Antibody variants against a HigA family antidote protein

The target was a bacterial HigA family addiction module antidote protein: MAQQTKAKLDFIHPGEILALDFLEPMKITAYQLSKSIGIQQTRISEVIADKRGITADTALRLSRYFGNSAQFWMNLQVQYDLRIAQEKNADVYAQISTVSVA

The starting antibody Fv, with heavy (H:) and light (L:) chains each numbered sequentially: VH: EVQLVQSGAEVKKPGESLKISCKGSGYTSTFDTVGWVRQMPGKGLEWMGDINLMGSVATYSEKFKVQVTISADKSISTAYLQWSSLKASDTAMYYCARTTRSFSGNTLVVSFYWGQGTLVTVSS VL: DIVMTQTPLSLSVTPGQPASISCRSSQSLLSSNSKPRLHWYLQKPGQSPQLLIYKLSIRLSGVPDRFSGSGSGTDFTLKISRVEAEDVGVYYCSQDLNGKITFGQGTKVEIK

Predicted complex (target, then binder):
């Protein structure tokens, strides 16, 4: 009888998802990806290393290659950016009052 | 529910060939990876290699690279471990383990499944 | 290959007391800016292995919070805050950096 367990991961950098949950399981190198989607290998390496975000152009290319939606990639980027901003500037945002309308 | 079922126990003689299987129920996807783990009697765990079910590209431990062949038939969600010539030192329990990934919104869920094990006994 | 070294290899614990298992890797298990590629398994007597901790500190579904993993680059620890009878078995650390997996030798935990 098979045993099933699950790990749930939230708020992961898009580059980590690309590298560890797409490329590695599929046995695709960053070089192969760069050639297949027409983006310089150095840009892909920077995305994977968390030094460059995923743009809409990159998301559209990745979605064509992997068969998922460009929105998947963009949502990962947005979620990551919001988390980083909160970690860096929480006090700034907490000082902003919610608008009141009467 | 997903089940991961291995083929039954084997009693073999040195020099014979053998192919054991690990069958999953449910979908085969580009994220499905099946690995094989050996456990010799009274010993620890040893990773032998793995394969992506869709791409059929196997990665091997250097120790096992020339001793076994790992393959898959994605049409029946099955991975295989195969010896061309068994040795008495191949006597062990062999586990398969399947890792799948699914995305729900921005959440990644990684699921891990283990087969029940296949006991292989090789003796004169 | 990355060598994983566990200490101790055997551990006898009074029920309700804490237990700690160390695992050391021969090289850093960090990949990019992610958590270390270090995992913990339990194999209970007569059973298949089961994953307890994924990527250093993420507990799998159904794993009690008395289990915790911690560590850095090459030095890792699994802690059980209060050992129970159901926790007996052999614990393995493993790494899967660079697509190849190695296991530690195992630590047998038993109740005295």
């Amino acid at each position: 009888m098979a045993q099933q367990t699950k790990a749930k991961l939230d708020f992961i950098h898009p580059g980590e998802i690309l590298a560890l949950d797409f490329l590695e399981p599929m046995k695709i190198t960053a070089y192969q990806l760069s050639k297949s989607i027409g983006i310089q290998q150095t840009r892909i390496s920077e995305v994977i290393a968390d030094k460059r975000g995923i743009t809409a152009d990159t998301a559209l290319r990745l979605s064509r290659y992997f068969g998922n939606s460009a929105q998947f990639w963009m949502n990962l980027q947005v979620q990551y950016d919001l988390r980083i901003a909160q970690e860096k500037n929480a006090d700034v945002y907490a000082q902003i009052s919610t608008v009141s309308v009467a | 529910e997903v089940q991961l079922v291995q083929s039954g126990a084997e009693v073999k003689k040195p020099g014979e060939s053998l192919k054991i299987s690990c069958k999953g129920s449910g979908y085969t996807s580009t994220f499905d990876t099946v690995g094989w783990v050996r456990q010799m009697p009274g010993k620890g765990l040893e990773w032998m290699g793995d394969i992506n079910l869709m791409g059929s590209v196997a990665t091997y431990s250097e120790k096992f690279k020339v001793q076994v062949t790992i393959s898959a038939d994605k049409s029946i969600s099955t991975a295989y471990l195969q010896w061309s010539s068994l040795k008495a030192s191949d006597t062990a329990m062999y586990y398969c383990a399947r890792t799948t990934r699914s995305f729900s919104g921005n959440t990644l869920v990684v699921s891990f499944y283990w087969g029940q094990g296949t006991l292989v006994t090789v003796s004169s | 290959d990355i060598v994983m070294t566990q200490t101790p290899l055997s551990l006898s614990v009074t029920p309700g007391q804490p237990a700690s298992i160390s695992c050391r890797s021969s090289q850093s298990l960090l990949s990019s800016n992610s958590k270390p590629r270090l995992h913990w398994y339990l194999q209970k007597p007569g059973q298949s292995p089961q994953l307890l901790i994924y990527k250093l500190s993420i507990r799998l579904s159904g794993v009690p919070d008395r289990f915790s993993g911690s560590g850095s680059g090459t030095d890792f620890t699994l802690k059980i805050s209060r050992v129970e009878a159901e926790d007996v078995g052999v614990y393995y650390c493993s790494q899967d950096l660079n697509g190849k997996i190695t296991f530690g030798q195992g630590t047998k935990v038993e109740i005295k």

All structures and binding changes described here were predicted by computer, and none was measured.

1. With H:F31K + H:N106H in the sequence, predicted affinity was lower than for the starting design. H:Phe31 in CDR-H1 had rested against target Asp21, Phe22 and Met26, and H:Asn106 in CDR-H3 against target Asn75 and Gln79. The variant could not be placed reliably on the target. A charged lysine may have suited the greasy Phe22 and Met26 poorly, but the two effects could not be separated.

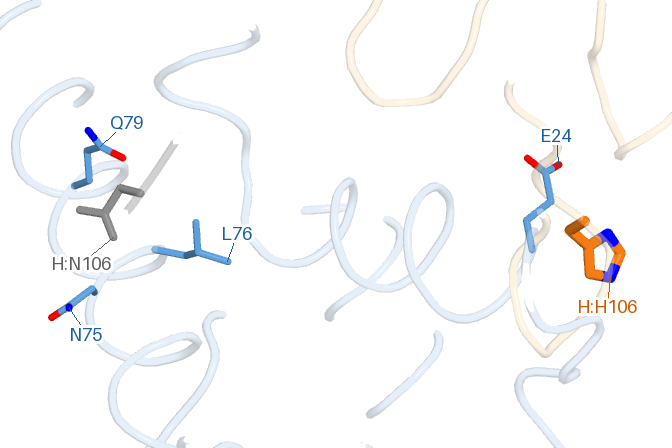
H:N106H near target Asn75, Leu76 and Gln79, with the old side chain gray, the new one orange and target residues blue. In every panel, a dashed line is a polar contact in that particular model; only those that persist from model to model count as bonds in the text.

2. For H:N106Y alone, the prediction was weaker binding, so the starting design remained the current lead. No dependable pose showed where the tyrosine went. Both histidine and tyrosine put a ring in place of a small amide, which suggested limited room beside target Asn75 and Gln79.

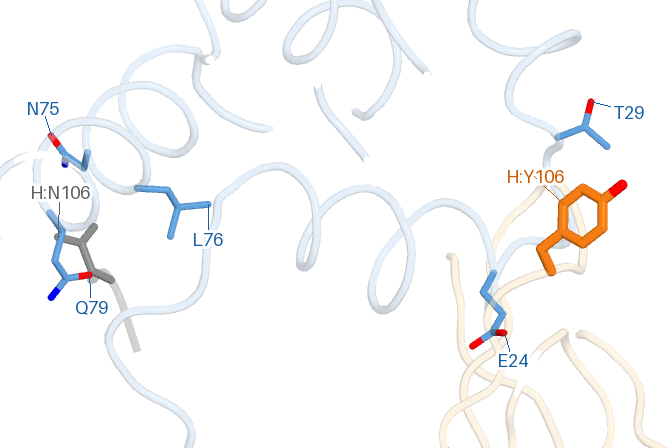
H:N106Y with target Asn75, Leu76 and Gln79.

3. Judged against the current lead, H:T30P + H:R101I had a firmer predicted hold, and both substitutions were carried forward. Position H:30 made no lasting target contact as either residue. In CDR-H3, H:Arg101 had formed a salt bridge with target Asp21, whereas isoleucine lay against target Ile17. Nearby, H:Phe103 gained target Asn75 and H:Leu108 gained target Leu76, while H:Thr107 lost its hydrogen bond to target Asp10. New hydrophobic packing or a proline-stiffened CDR-H1 could have contributed, but neither substitution was tested alone.

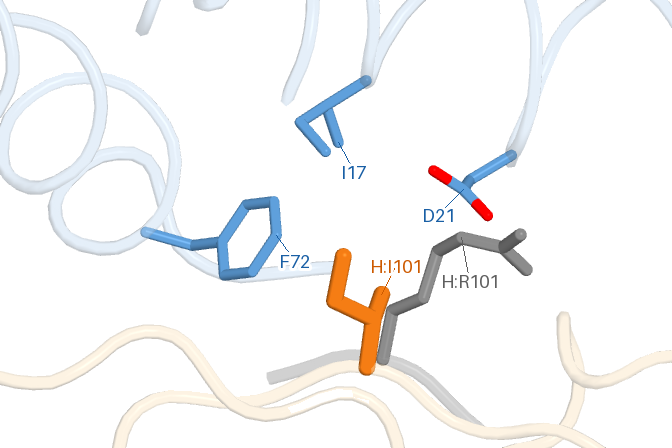
H:R101I with target Ile17, Asp21 and Phe72.

4. Benchmarked against the current lead, H:N52Y + H:S111W ranked far lower for predicted binding. H:Asn52 in CDR-H2 had touched target Met26, while H:Ser111 in CDR-H3 had only grazed target Thr5 and Lys6. The new complex was too uncertain to read. Both substitutions replaced a small polar side chain with a large aromatic one, so crowding at either site was plausible.

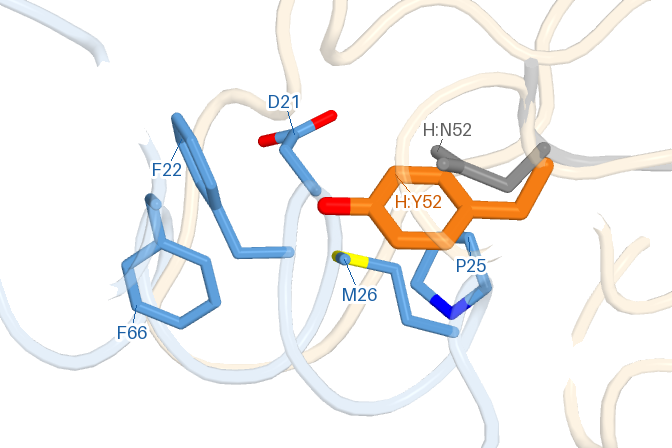
H:N52Y with target Phe22, Pro25 and Met26.

5. Introducing L:L60D was predicted to weaken binding. L:Leu60 in CDR-L2 had lain along the target's N-terminal strand, touching Gln4, Thr5, Lys6 and Ala7. The variant gave no trustworthy pose. Aspartate offers less nonpolar surface and is costly to remove from water, which may have outweighed any attraction to target Lys6.

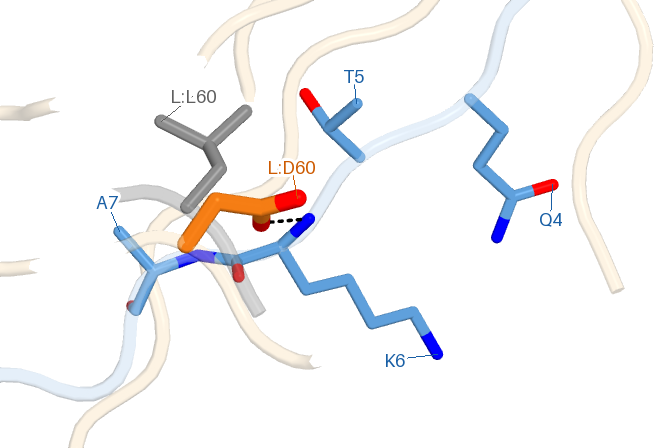
L:L60D with target Gln4, Thr5, Lys6 and Ala7.

6. Variant H:L108W behaved as a poorer binder in the predictions. H:Leu108 had done two jobs, pairing its backbone with that of target Leu9 and fitting its side chain among target Leu9, Ile17 and Leu76. Where the tryptophan settled was unclear. It preserved the hydrophobic character, but its rigid double ring may have been too large to fit without disturbing the backbone pairing.

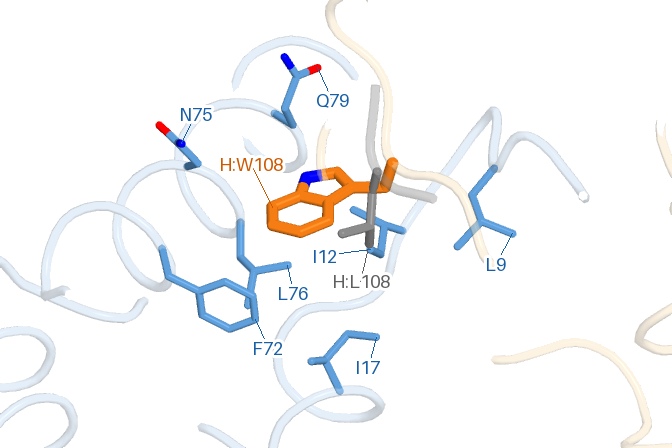
H:L108W with target Leu9, Ile17, Phe72 and Leu76.

7. Once L:L60N was in the sequence, computed affinity was lower. Leucine's contacts with target Gln4 through Ala7 gave way to a poorly defined arrangement. Asparagine is close to aspartate in shape but neutral, so charge alone could not explain both results. Loss of leucine's nonpolar packing was the simpler inference.

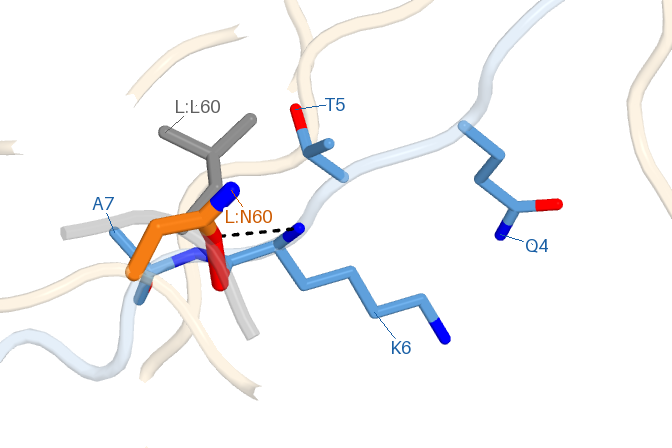
L:L60N beside the target stretch from Gln4 to Ala7.

8. For H:F112R + L:L60F, the call was much weaker predicted binding than the current lead's. Both positions had met the same target strand, H:Phe112 through a backbone hydrogen bond with Thr5 and L:Leu60 through packing. No reliable pose emerged. Arginine can in principle make the same backbone bond, so it may instead have unsettled the loop, or phenylalanine may have been the wrong shape at L:60. The pair did not reveal which mattered more.

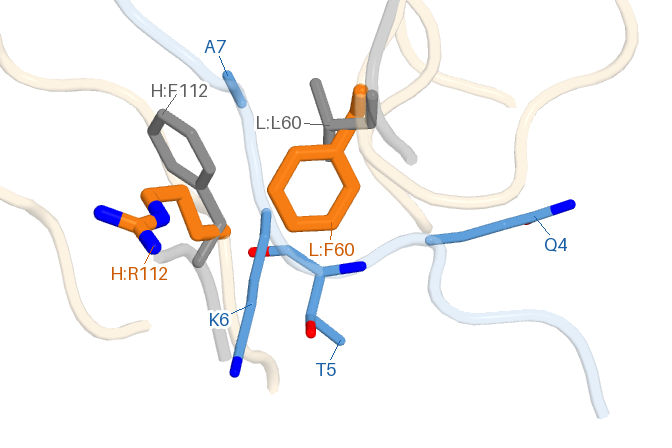
H:F112R + L:L60F with target Gln4, Thr5, Lys6 and Ala7.

9. The modelled hold of H:Y113F + L:R37L + L:S61D was neither firmer nor looser, and the current lead stayed. H:Tyr113 had just brushed target Lys6, whereas phenylalanine leaned on target Gln4. L:Leu37 kept arginine's contact with target Leu20 but lost its salt bridge to target Glu24. L:Asp61 retained the backbone pairing with target Lys6, while a second hydrogen bond gave way to packing. Small gains and losses may have cancelled out.

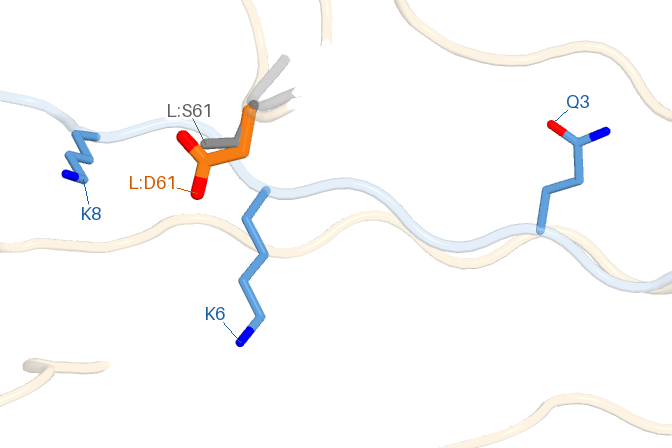
L:S61D with target Gln3, Lys6 and Lys8.

10. Set against the current lead, H:F103N ranked far lower for computed binding. The ring of H:Phe103 in CDR-H3 had nestled against target Phe72, Asn75 and Leu76. Although the variant could not be positioned with confidence, this single substitution tied the loss to one site. A short polar amide probably could not cover that largely hydrophobic patch as the ring had.

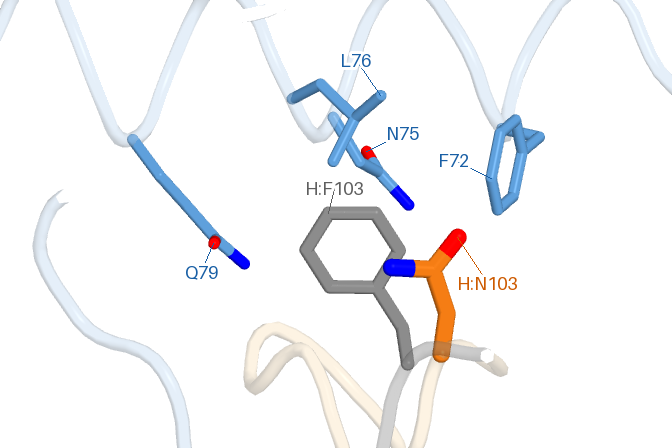
H:F103N with target Phe72, Asn75, Leu76 and Gln79.

11. With L:L60E introduced, binding was expected to weaken. Glutamate reaches farther than aspartate, yet no well-defined pose showed it engaging target Lys6. Three polar replacements had now each fallen short of leucine, supporting the idea that target Gln4 through Ala7 preferred a nonpolar neighbor here. Even polar residues have carbon-rich portions that a leucine can cover.

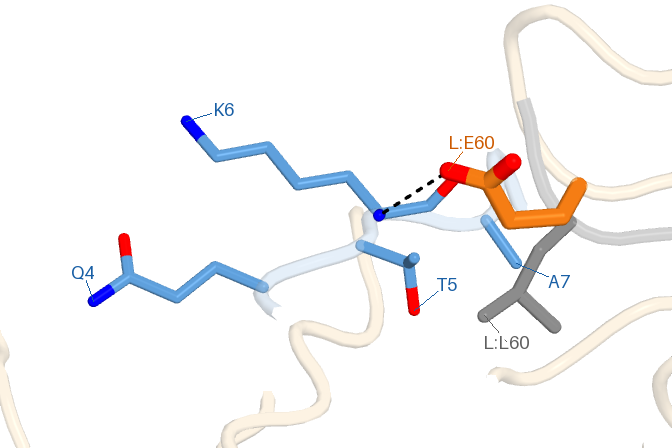
L:L60E alongside target Gln4 through Ala7.

12. Variant H:V109W was modelled as an improved binder and became the current lead. H:Val109 had touched only Lys6 of the target, whereas tryptophan spanned Lys6, Ala7 and Lys8. H:Val110 also gained packing against target Ala7, while L:Tyr54 lost it. A broad ring can lie along a strand and against the long stems of lysines, which may explain why tryptophan fared better here than at neighboring H:108.

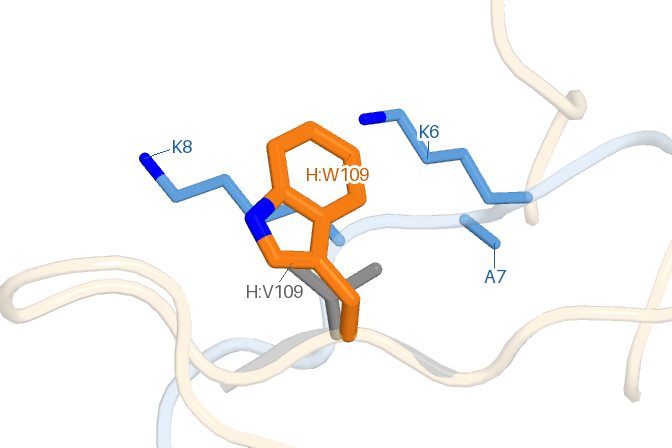
H:V109W with target Lys6, Ala7 and Lys8.

13. Once L:N33H was added, predicted affinity was higher, and the substitution was kept. L:Asn33 in CDR-L1 had simply rested on target Asp50. Histidine held that contact, added a hydrogen bond to the same residue and reached Glu16 and Leu20 on a target helix. A compact ring able both to pack and to donate a hydrogen bond seemed suited to this mix of acidic and nonpolar groups.

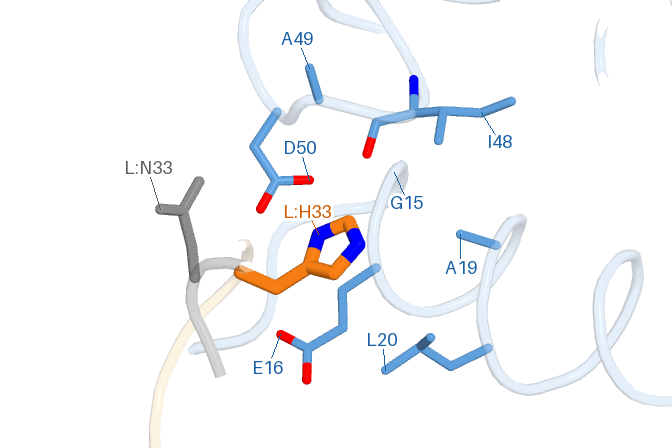
L:N33H with target Glu16, Leu20, Ile48 and Asp50.

14. For H:G55R + H:I101R + H:W109T, the prediction was greatly improved binding, making this the current lead. H:Gly55 had made no steady contact, but arginine there hydrogen-bonded to the backbone of target Met26 and Lys27 and lay against Met26 and Ile28. The restored H:Arg101 exchanged isoleucine's contact with target Ile17 for a salt bridge to Asp21, a hydrogen bond to the Leu20 backbone and packing against Pro25. H:Thr109 touched target Gln4 and Lys6 in place of Lys6 through Lys8. The pose shifted, and H:Asp50 gained a salt bridge to target Lys27. The added polar contacts may have anchored the new arrangement, though no single substitution could take the credit.

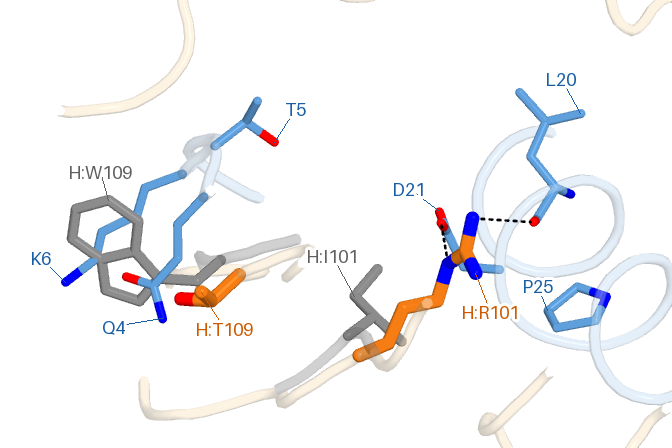
H:I101R + H:W109T with target Gln4, Lys6, Leu20, Asp21 and Pro25.

15. Judged against the current lead, H:N106G had a looser predicted hold. In that lead, H:Asn106 paired with the backbone of target Leu9 and hydrogen-bonded to both the backbone and side chain of target Asp10. Glycine only skimmed target Leu9, Asp10 and Gln79. The pose moved again, with H:Leu108, H:Val110 and H:Phe112 returning to their starting backbone partners, target Leu9, Ala7 and Thr5. Asparagine therefore appeared to help fix the loop's alignment along the strand, which flexible glycine did not.

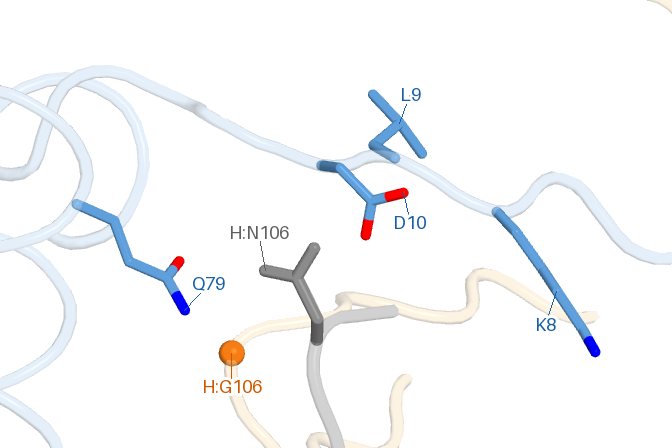
H:N106G with target Lys8, Leu9, Asp10 and Gln79.

16. Benchmarked against the current lead, L:H33R ranked about equally for predicted binding and was not kept. L:His33 had been touching target Glu16 and Leu20 and hydrogen-bonding to the backbone of target Ile48. Arginine instead lay against target Asp50. The contacts alone did not explain the tie, although a positive charge near acidic residues may have compensated.

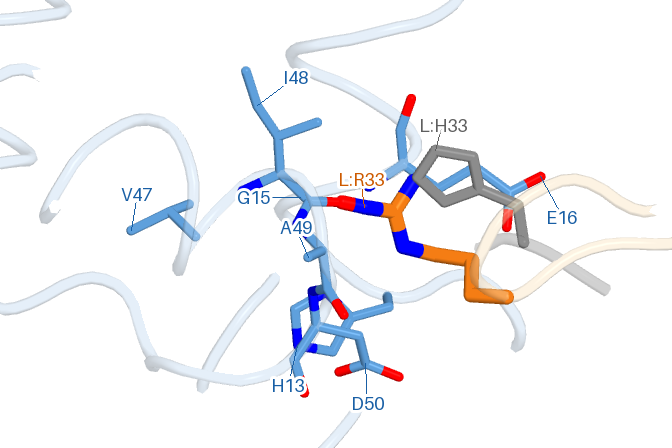
L:H33R with target Glu16, Ile48, Ala49 and Asp50.

The best design overall was variant 14, which had a confidently modelled interface and ranked far above the start for predicted binding. Its net substitutions were H:T30P + H:G55R + H:V109T + L:N33H, with H:101 back at its original arginine.

Its sequence: VH: EVQLVQSGAEVKKPGESLKISCKGSGYTSPFDTVGWVRQMPGKGLEWMGDINLMRSVATYSEKFKVQVTISADKSISTAYLQWSSLKASDTAMYYCARTTRSFSGNTLTVSFYWGQGTLVTVSS VL: DIVMTQTPLSLSVTPGQPASISCRSSQSLLSSHSKPRLHWYLQKPGQSPQLLIYKLSIRLSGVPDRFSGSGSGTDFTLKISRVEAEDVGVYYCSQDLNGKITFGQGTKVEIK

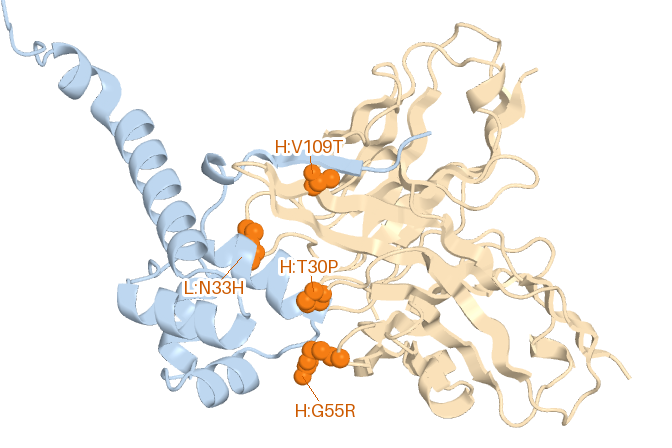
The whole final complex, with the target pale blue, the binder pale orange and side chains that differ from the start as orange spheres.

The predictions favored a binder that paired CDR-H3 with the target's N-terminal strand. In the best design, H:Asn106, H:Leu108, H:Val110 and H:Phe112 made backbone hydrogen bonds with target Leu9, Ala7, Thr5 and Gln3, an alignment two residues away from the starting one. Side chains still mattered, with asparagine preferred at H:106 and leucine at H:108 and L:60. Position H:109 was more permissive, carrying tryptophan in one pose and threonine in the other.

On the target's helices, the predictions favored aromatic packing bordered by polar contacts. H:Phe103 covered target Leu9, Ile17, Phe22 and Phe72, and H:Phe31 met target Phe22 and Met26. H:Arg101, L:Arg37 and L:Lys55 matched the acidic target residues Asp21, Glu24 and Glu16, although the first two salt bridges could each be lost in combined variants without a net penalty. H:Asp50 and H:Arg55 held the region around target Lys27, and either histidine or arginine served at L:33.

The predictions disfavored a small polar residue at H:103, polar residues at L:60, tyrosine or glycine at H:106 and tryptophan at H:108. They also weighed heavily against H:N52Y + H:S111W and H:F112R + L:L60F, though those warnings applied only to the pairs as tested.